# Shaping a nanobody against the ribonuclease P protein

The target, from an unclassified gammaproteobacterium, is the protein component of ribonuclease P, the enzyme that trims precursor tRNAs.

Target sequence: MGKELTLSKNLRRKKLTKEMFGWSVFSVTSEVSVFFNTNNDNKNSILVSIPKKAVKEAHKRNLLRRKTKEVFRLNAKREKTIDYLVRFNKFAEGFEGSLEDFFKNV

Starting nanobody, numbered sequentially rather than by an antibody scheme: QVQLQESGGGLVQAGGSLRLSCAASGTTVSSLYMGWYRQAPGKQREWVAGIFVDGDAYYADFVKGRFTISRDNAKNTVFLQMNSLKPEDTAVYYCNRDGSRSSSKGPPWGKGTQVTVSS

A model of the two together, with the target as the first chain:
């Protein structure tokens, strides 16, 4: 039985919705945009969106997801209650410092 | 200094069309995510449409194919073509830009352009 898969996606794996593109937005680099919105969940959350047309190879998409989530985990202020959507429009390197600065100043 | 100026609103009969313009200065519309938003009296501002740097465009569900966001890089302008307008589309329409790193709190809203759709 896949018990992890029976848990609410809203609690463990948020889904991208078009309404998220209406949130406040900040371009960390020309390749990386962060949409963000204050929530009522008493915690921060992150979703990483990497369209296949933007980054064709799955291992590169997984790398970007890992790097992005690690920067979020280390730098997002715990007192904030913000939902983040990080969207890549192509493969990016060297974005971590700029993303760190974003989390520290949001 | 980034400035965004909305125009093109007006009074139109239901079923009619309007084309809104968002002229930008101090920034390049092709290098940022750009969005259209609207606010009716007594209601919260809501997202209408957005266009990404790569040209992908997205629309709120209520648009239902009636509106098209586009940009003209030579004029440094973003447009919202609105067709098949309904009375419920009556609102002040705003454009907004992707913020810079220094404006992580979000950019200020302009005065907008009034759209009024009569039945």

The target's site spans a helix bearing K18 and F21, strands bearing V25, F26, S27, F35 and R87, and neighboring helical residues including K53 and S98.

All structures and binding effects here are computed and would need experimental testing. Each design mutates the nanobody and is compared with the reference, the best design so far.

## 1. L32→T + Y33→N + S104→R

What does L32→T + Y33→N + S104→R do to the starting nanobody?

Result: The complex is predicted to be strongly destabilized, with no reliable pose. In CDR1, Y33 lies against target F21, V25 and F35 and hydrogen-bonds to F21's backbone. Small, polar asparagine probably cannot cover that patch.

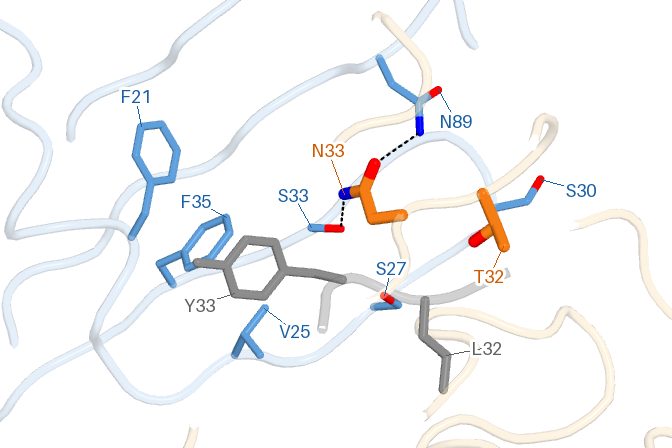
Y33→N and L32→T near target F21, V25 and F35, with old side chains gray, new ones orange and target residues blue. Dashes in these pictures mark polar contacts in a single prediction; the text counts only contacts that most of the models share.

## 2. Y33→F + Y58→R + S100→I

How does Y33→F + Y58→R + S100→I compare?

Result: It is predicted to destabilize the complex, although I100 reaches target F26, F102 and V106. Lacking the hydroxyl, F33 loses the bond to target F21, while CDR2's R58 brings positive charge near target R87. Either could cost stability.

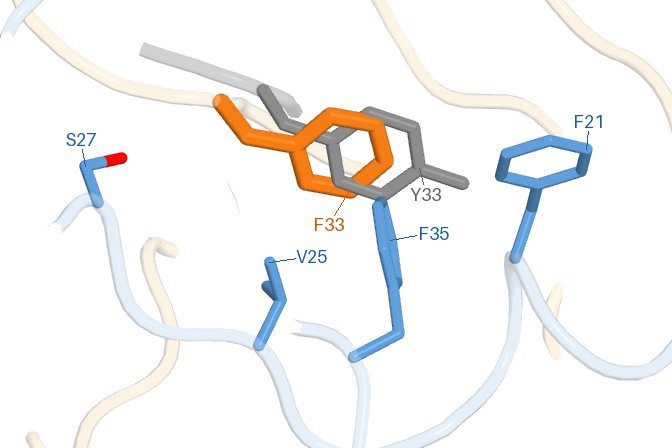
Y33→F near target F21, V25, S27 and F35.

## 3. F52→V + Y58→N + R101→E

What follows from F52→V + Y58→N + R101→E?

Result: Strong destabilization is predicted, and placement is uncertain. CDR2's F52 and Y58 both contact target F21, so shrinking them may leave its ring uncovered.

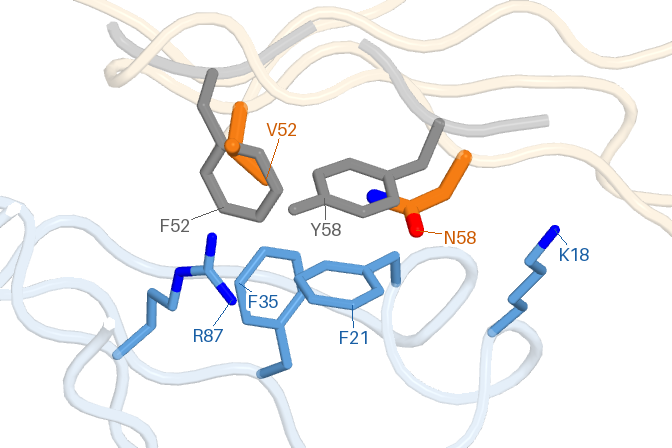
F52→V and Y58→N near target F21, F35 and R87.

## 4. Y58→D + D98→T + R101→M

And Y58→D + D98→T + R101→M?

Result: These mutations are predicted to destabilize the complex greatly, leaving no trustworthy pose. CDR3's D98 hydrogen-bonds to target S27, which threonine may not manage, and aspartate seems a poor partner for target F21.

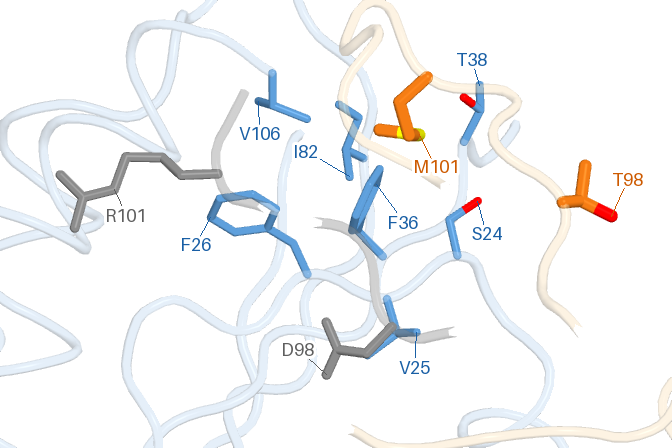
D98→T and R101→M, overlaid on the reference pose, near target S24, V25 and F26.

## 5. Y59→L + R101→K + S103→T

Does Y59→L + R101→K + S103→T matter?

Result: Predicted stability is about unchanged. CDR2's position 59 bonds to target K18 through its backbone, which leucine preserves. K101 only grazes target F26, while Y58 gains contact with target K18. The reference stays.

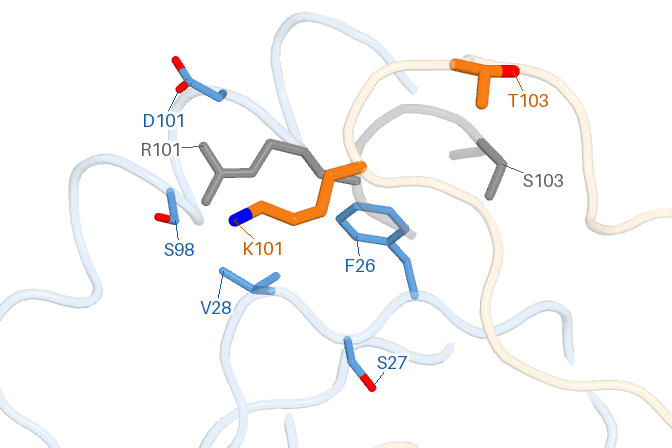
R101→K and S103→T near target F26, S27 and V28.

## 6. Y33→D + G99→T + S103→G

What about Y33→D + G99→T + S103→G?

Result: The prediction is severe destabilization, without a dependable pose. Aspartate would bring charge to Y33's hydrophobic patch, and branched threonine may disturb G99's backbone bond with target V25.

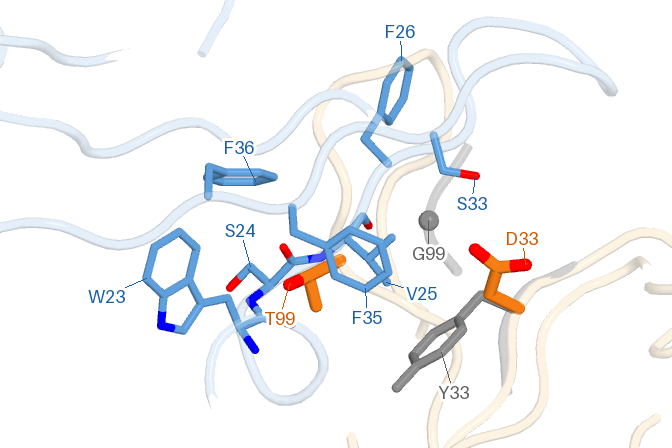
Y33→D and G99→T, overlaid on the reference pose, near target V25, F26 and F35.

## 7. F52→Q + S100→Y + S103→G

Where does F52→Q + S100→Y + S103→G lead?

Result: It is predicted to destabilize the complex sharply, with placement unresolved. F52 rests against target F21, F35 and R87, a largely nonpolar contact that glutamine probably suits poorly.

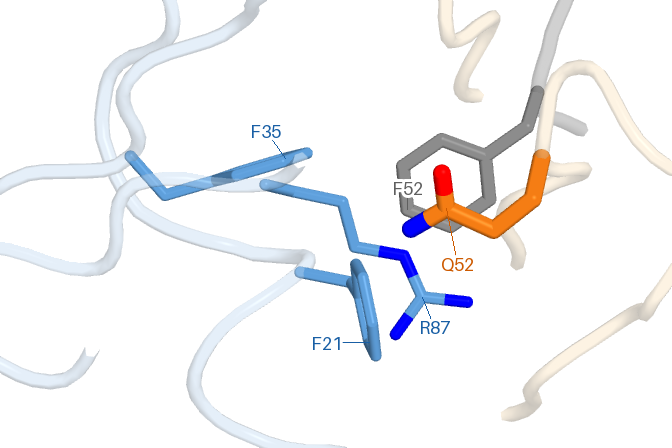
F52→Q near target F21, F35 and R87.

## 8. Y33→I + D54→F + G99→S

How does Y33→I + D54→F + G99→S fare?

Result: A much less stable complex is predicted, its geometry uncertain. Isoleucine lacks Y33's ring and hydroxyl, and phenylalanine removes a CDR2 negative charge near target K53 and R87.

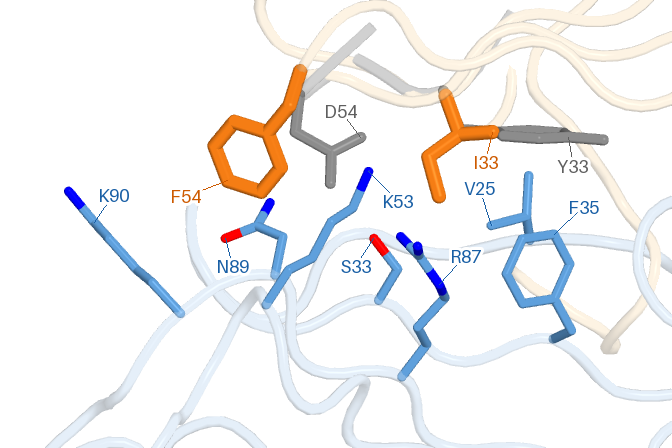
Y33→I and D54→F, overlaid on the reference pose, near target F35, K53 and R87.

## 9. Y33→V + D56→E + S104→R

What would you expect from Y33→V + D56→E + S104→R?

Result: Heavy destabilization is predicted, and no pose is convincing. Valine lacks tyrosine's reach. Glutamate keeps the charge of CDR2's D56, but its extra length may misalign the salt bridges to target K53 and R87.

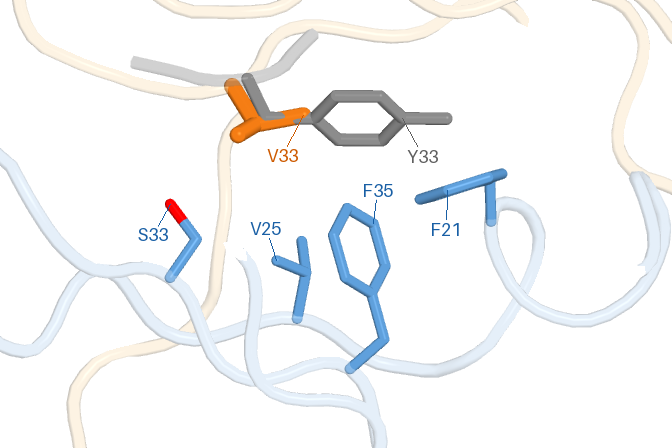
Y33→V near target F21, V25 and F35.

## 10. F52→L + S100→T + S104→P

What happens with F52→L + S100→T + S104→P?

Result: This is predicted to stabilize the complex and becomes the reference, carrying all three mutations forward. L52 still meets target F21, F35 and R87, suggesting that a sizable aliphatic side chain suffices. T100 and P104 merely brush target F26. Proline may stiffen CDR3, but the contacts do not explain the gain.

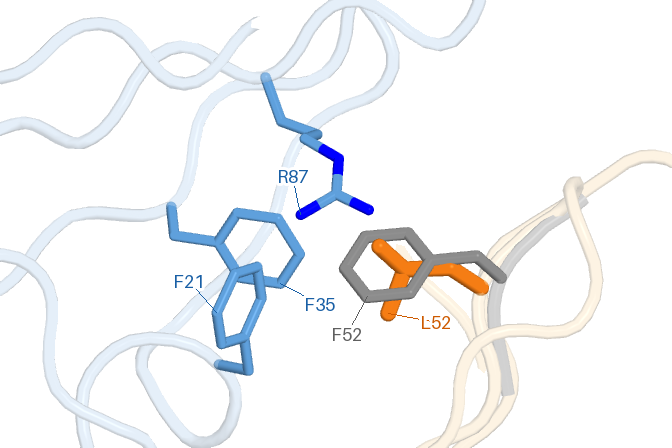
F52→L near target F21, F35 and R87.

## 11. A57→T + G99→P + R101→Y

On this reference, what does A57→T + G99→P + R101→Y do?

Result: The complex is predicted to be destabilized. P99 lies against target V25 and F26 but, lacking an amide hydrogen, gives up glycine's backbone bond with V25. Y101 extends arginine's bond to target S98 into contact with F26, V28 and F102. T57 makes no lasting contact, and the decline has no clear explanation.

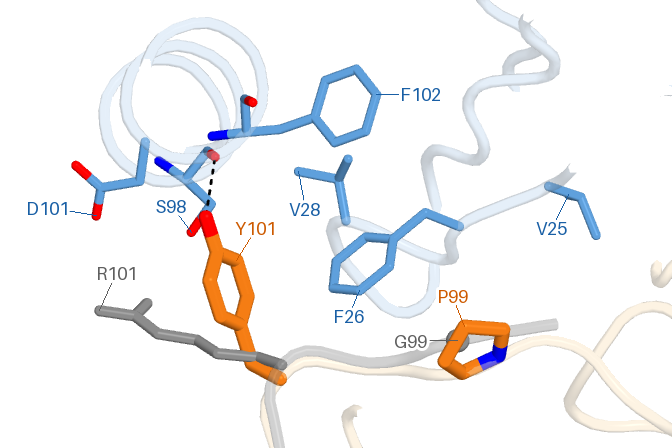
R101→Y and G99→P near target V25, F26, V28 and S98.

## 12. V53→I + G99→P + R101→Y

Is V53→I + G99→P + R101→Y any different?

Result: Destabilization is again predicted. CDR2's I53 skims target S30 and N89. Y101 still reaches target F26, V28 and S98, but P99 misses target V25 and framework W47 loses target K18, suggesting a shifted fit.

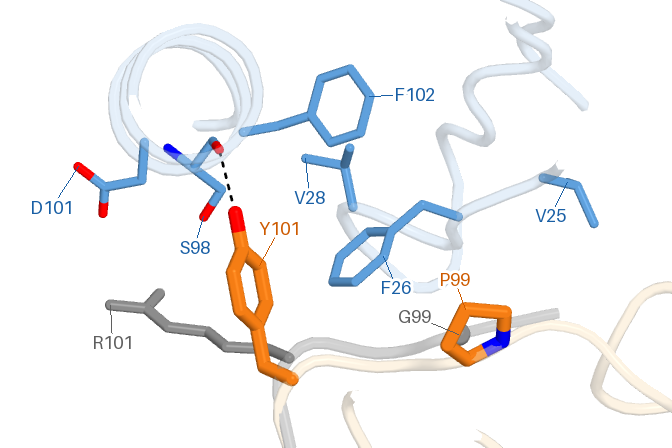
R101→Y and G99→P near target F26, V28 and S98.

## 13. D56→S + Y58→D + G99→R

What comes of D56→S + Y58→D + G99→R?

Result: It is predicted to destabilize the complex drastically, with no credible placement. Serine cannot form D56's salt bridges, and aspartate lacks the ring that Y58 lays against target K18 and F21. Arginine may crowd the target's strand.

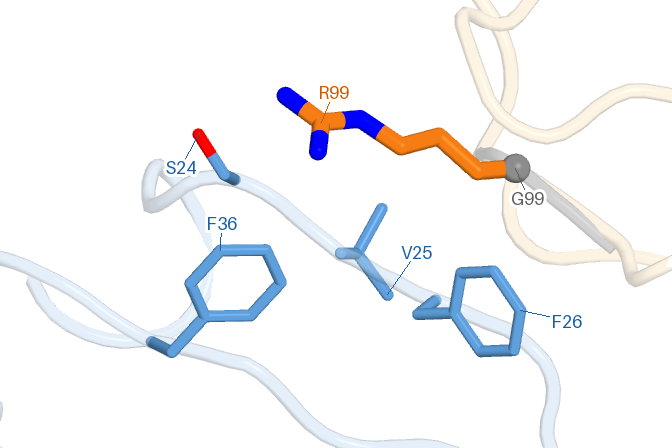
G99→R near target S24, V25 and F26.

## 14. G99→P + R101→Y + K105→Y

How about G99→P + R101→Y + K105→Y?

Result: A large destabilization is predicted. CDR3's Y105 takes up target F26, Y101 has no lasting contact, and position 99 loses its backbone bonds. Y58 also loses its bond to target R87. The two new tyrosines may compete for one surface.

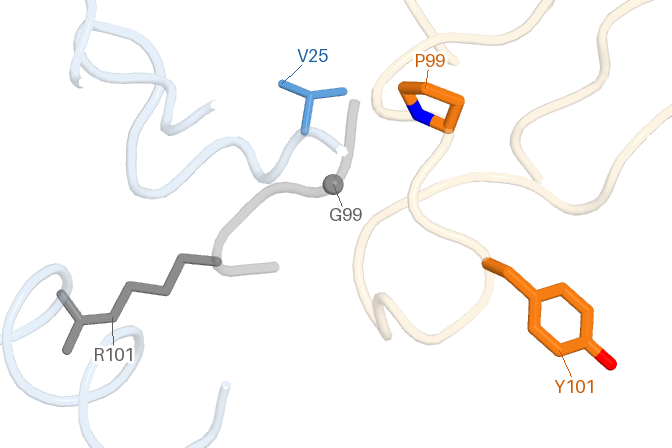
G99→P and R101→Y near target V25, with the reference overlaid on the new pose.

## 15. Y33→G + Y58→S + R101→N

What does Y33→G + Y58→S + R101→N bring?

Result: The complex is predicted to be far less stable, its pose in doubt. Both tyrosines that engage target F21 disappear, probably leaving gaps that glycine and serine cannot fill.

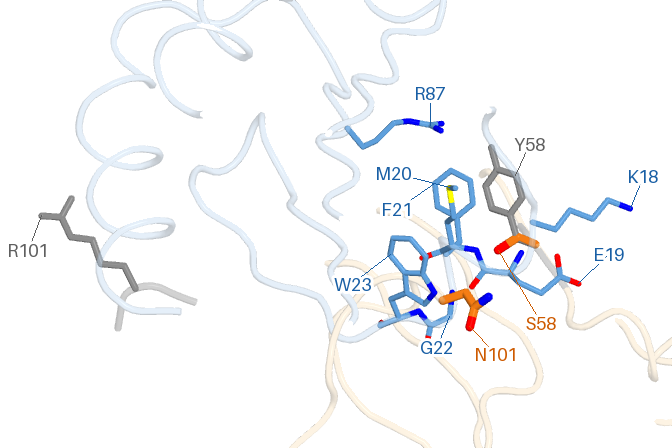
Y58→S and R101→N, overlaid on the reference pose, near target K18, F21 and R87.

## 16. D56→Q + D98→Y + R101→Y

And D56→Q + D98→Y + R101→Y?

Result: Strong destabilization is predicted, with no settled pose. Neutral glutamine cannot salt-bridge to target K53 and R87, and tyrosine may be too bulky where D98 bonds to target S27.

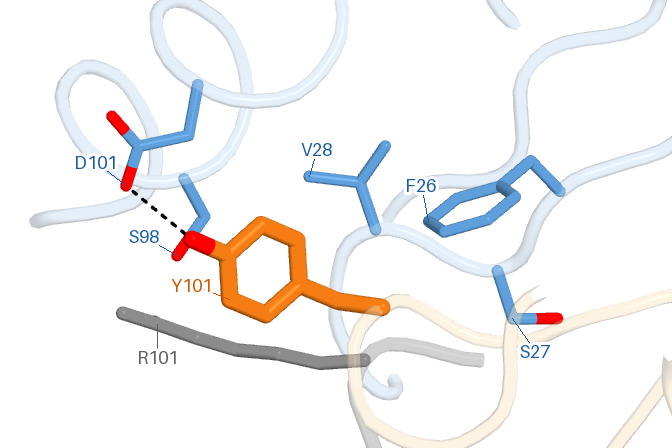
R101→Y near target F26, V28 and S98.

## 17. S30→P + G99→P + R101→Y

What is the effect of S30→P + G99→P + R101→Y?

Result: It is predicted to stabilize the complex strongly and becomes the reference. P99 and Y101 sit as in design 11. L32 now rests against target S27 and S30, and D54 salt-bridges to target K53, although D98 loses its bond to target S27's backbone. The nanobody's P30 makes no lasting contact but may shape CDR1. Since it is never tried alone, the gain belongs to the combination.

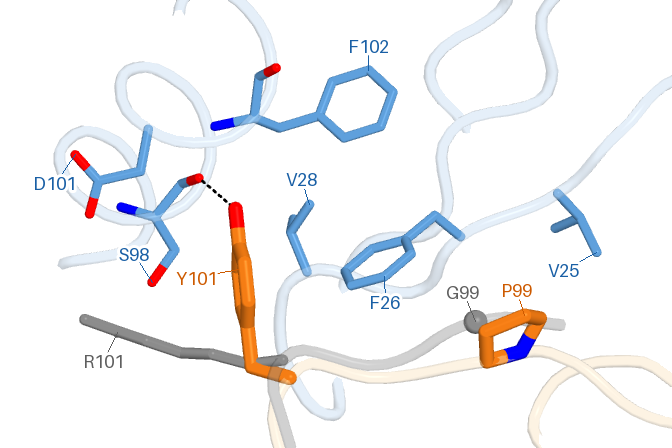
R101→Y and G99→P near target V25, F26, V28, S98 and F102.

## What the target wants

Design 17 is the best overall, predicted to be far more stable than the start, with a confidently modelled interface. It carries S30→P + F52→L + G99→P + S100→T + R101→Y + S104→P.

Final sequence: QVQLQESGGGLVQAGGSLRLSCAASGTTVPSLYMGWYRQAPGKQREWVAGILVDGDAYYADFVKGRFTISRDNAKNTVFLQMNSLKPEDTAVYYCNRDPTYSSPKGPPWGKGTQVTVSS

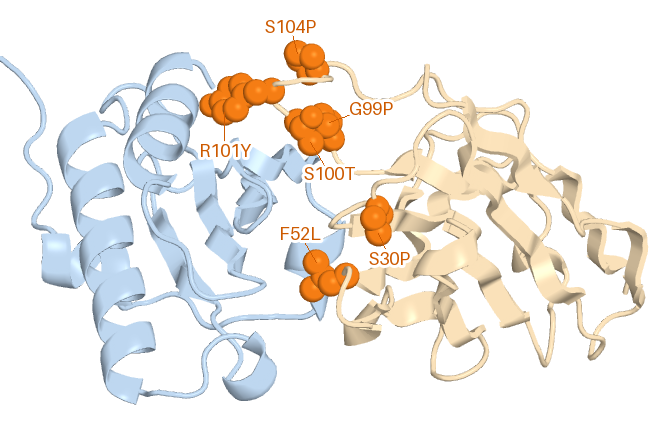
The final complex, with the target pale blue, the nanobody pale orange and side chains that differ from the start as orange spheres.

The predictions favor surrounding target F21 with large side chains: nanobody Y33 and Y58 for their rings and hydroxyls, framework W47, and leucine or phenylalanine at 52. They favor aspartates at 54 and 56 facing target K53 and R87, while framework D61 pairs with target K18.

Along the target's strand, they favor keeping D98 bonded to S27, with glycine or proline at 99. P99 with Y101, whose ring covers target F26 and V28, is favored only alongside P30.

The predictions argue against replacing Y33, Y58, D56 or D98, putting small or polar residues at 52, or adding tyrosine at 105 alongside Y101. Because mutations always come in groups, each of these warnings is an inference.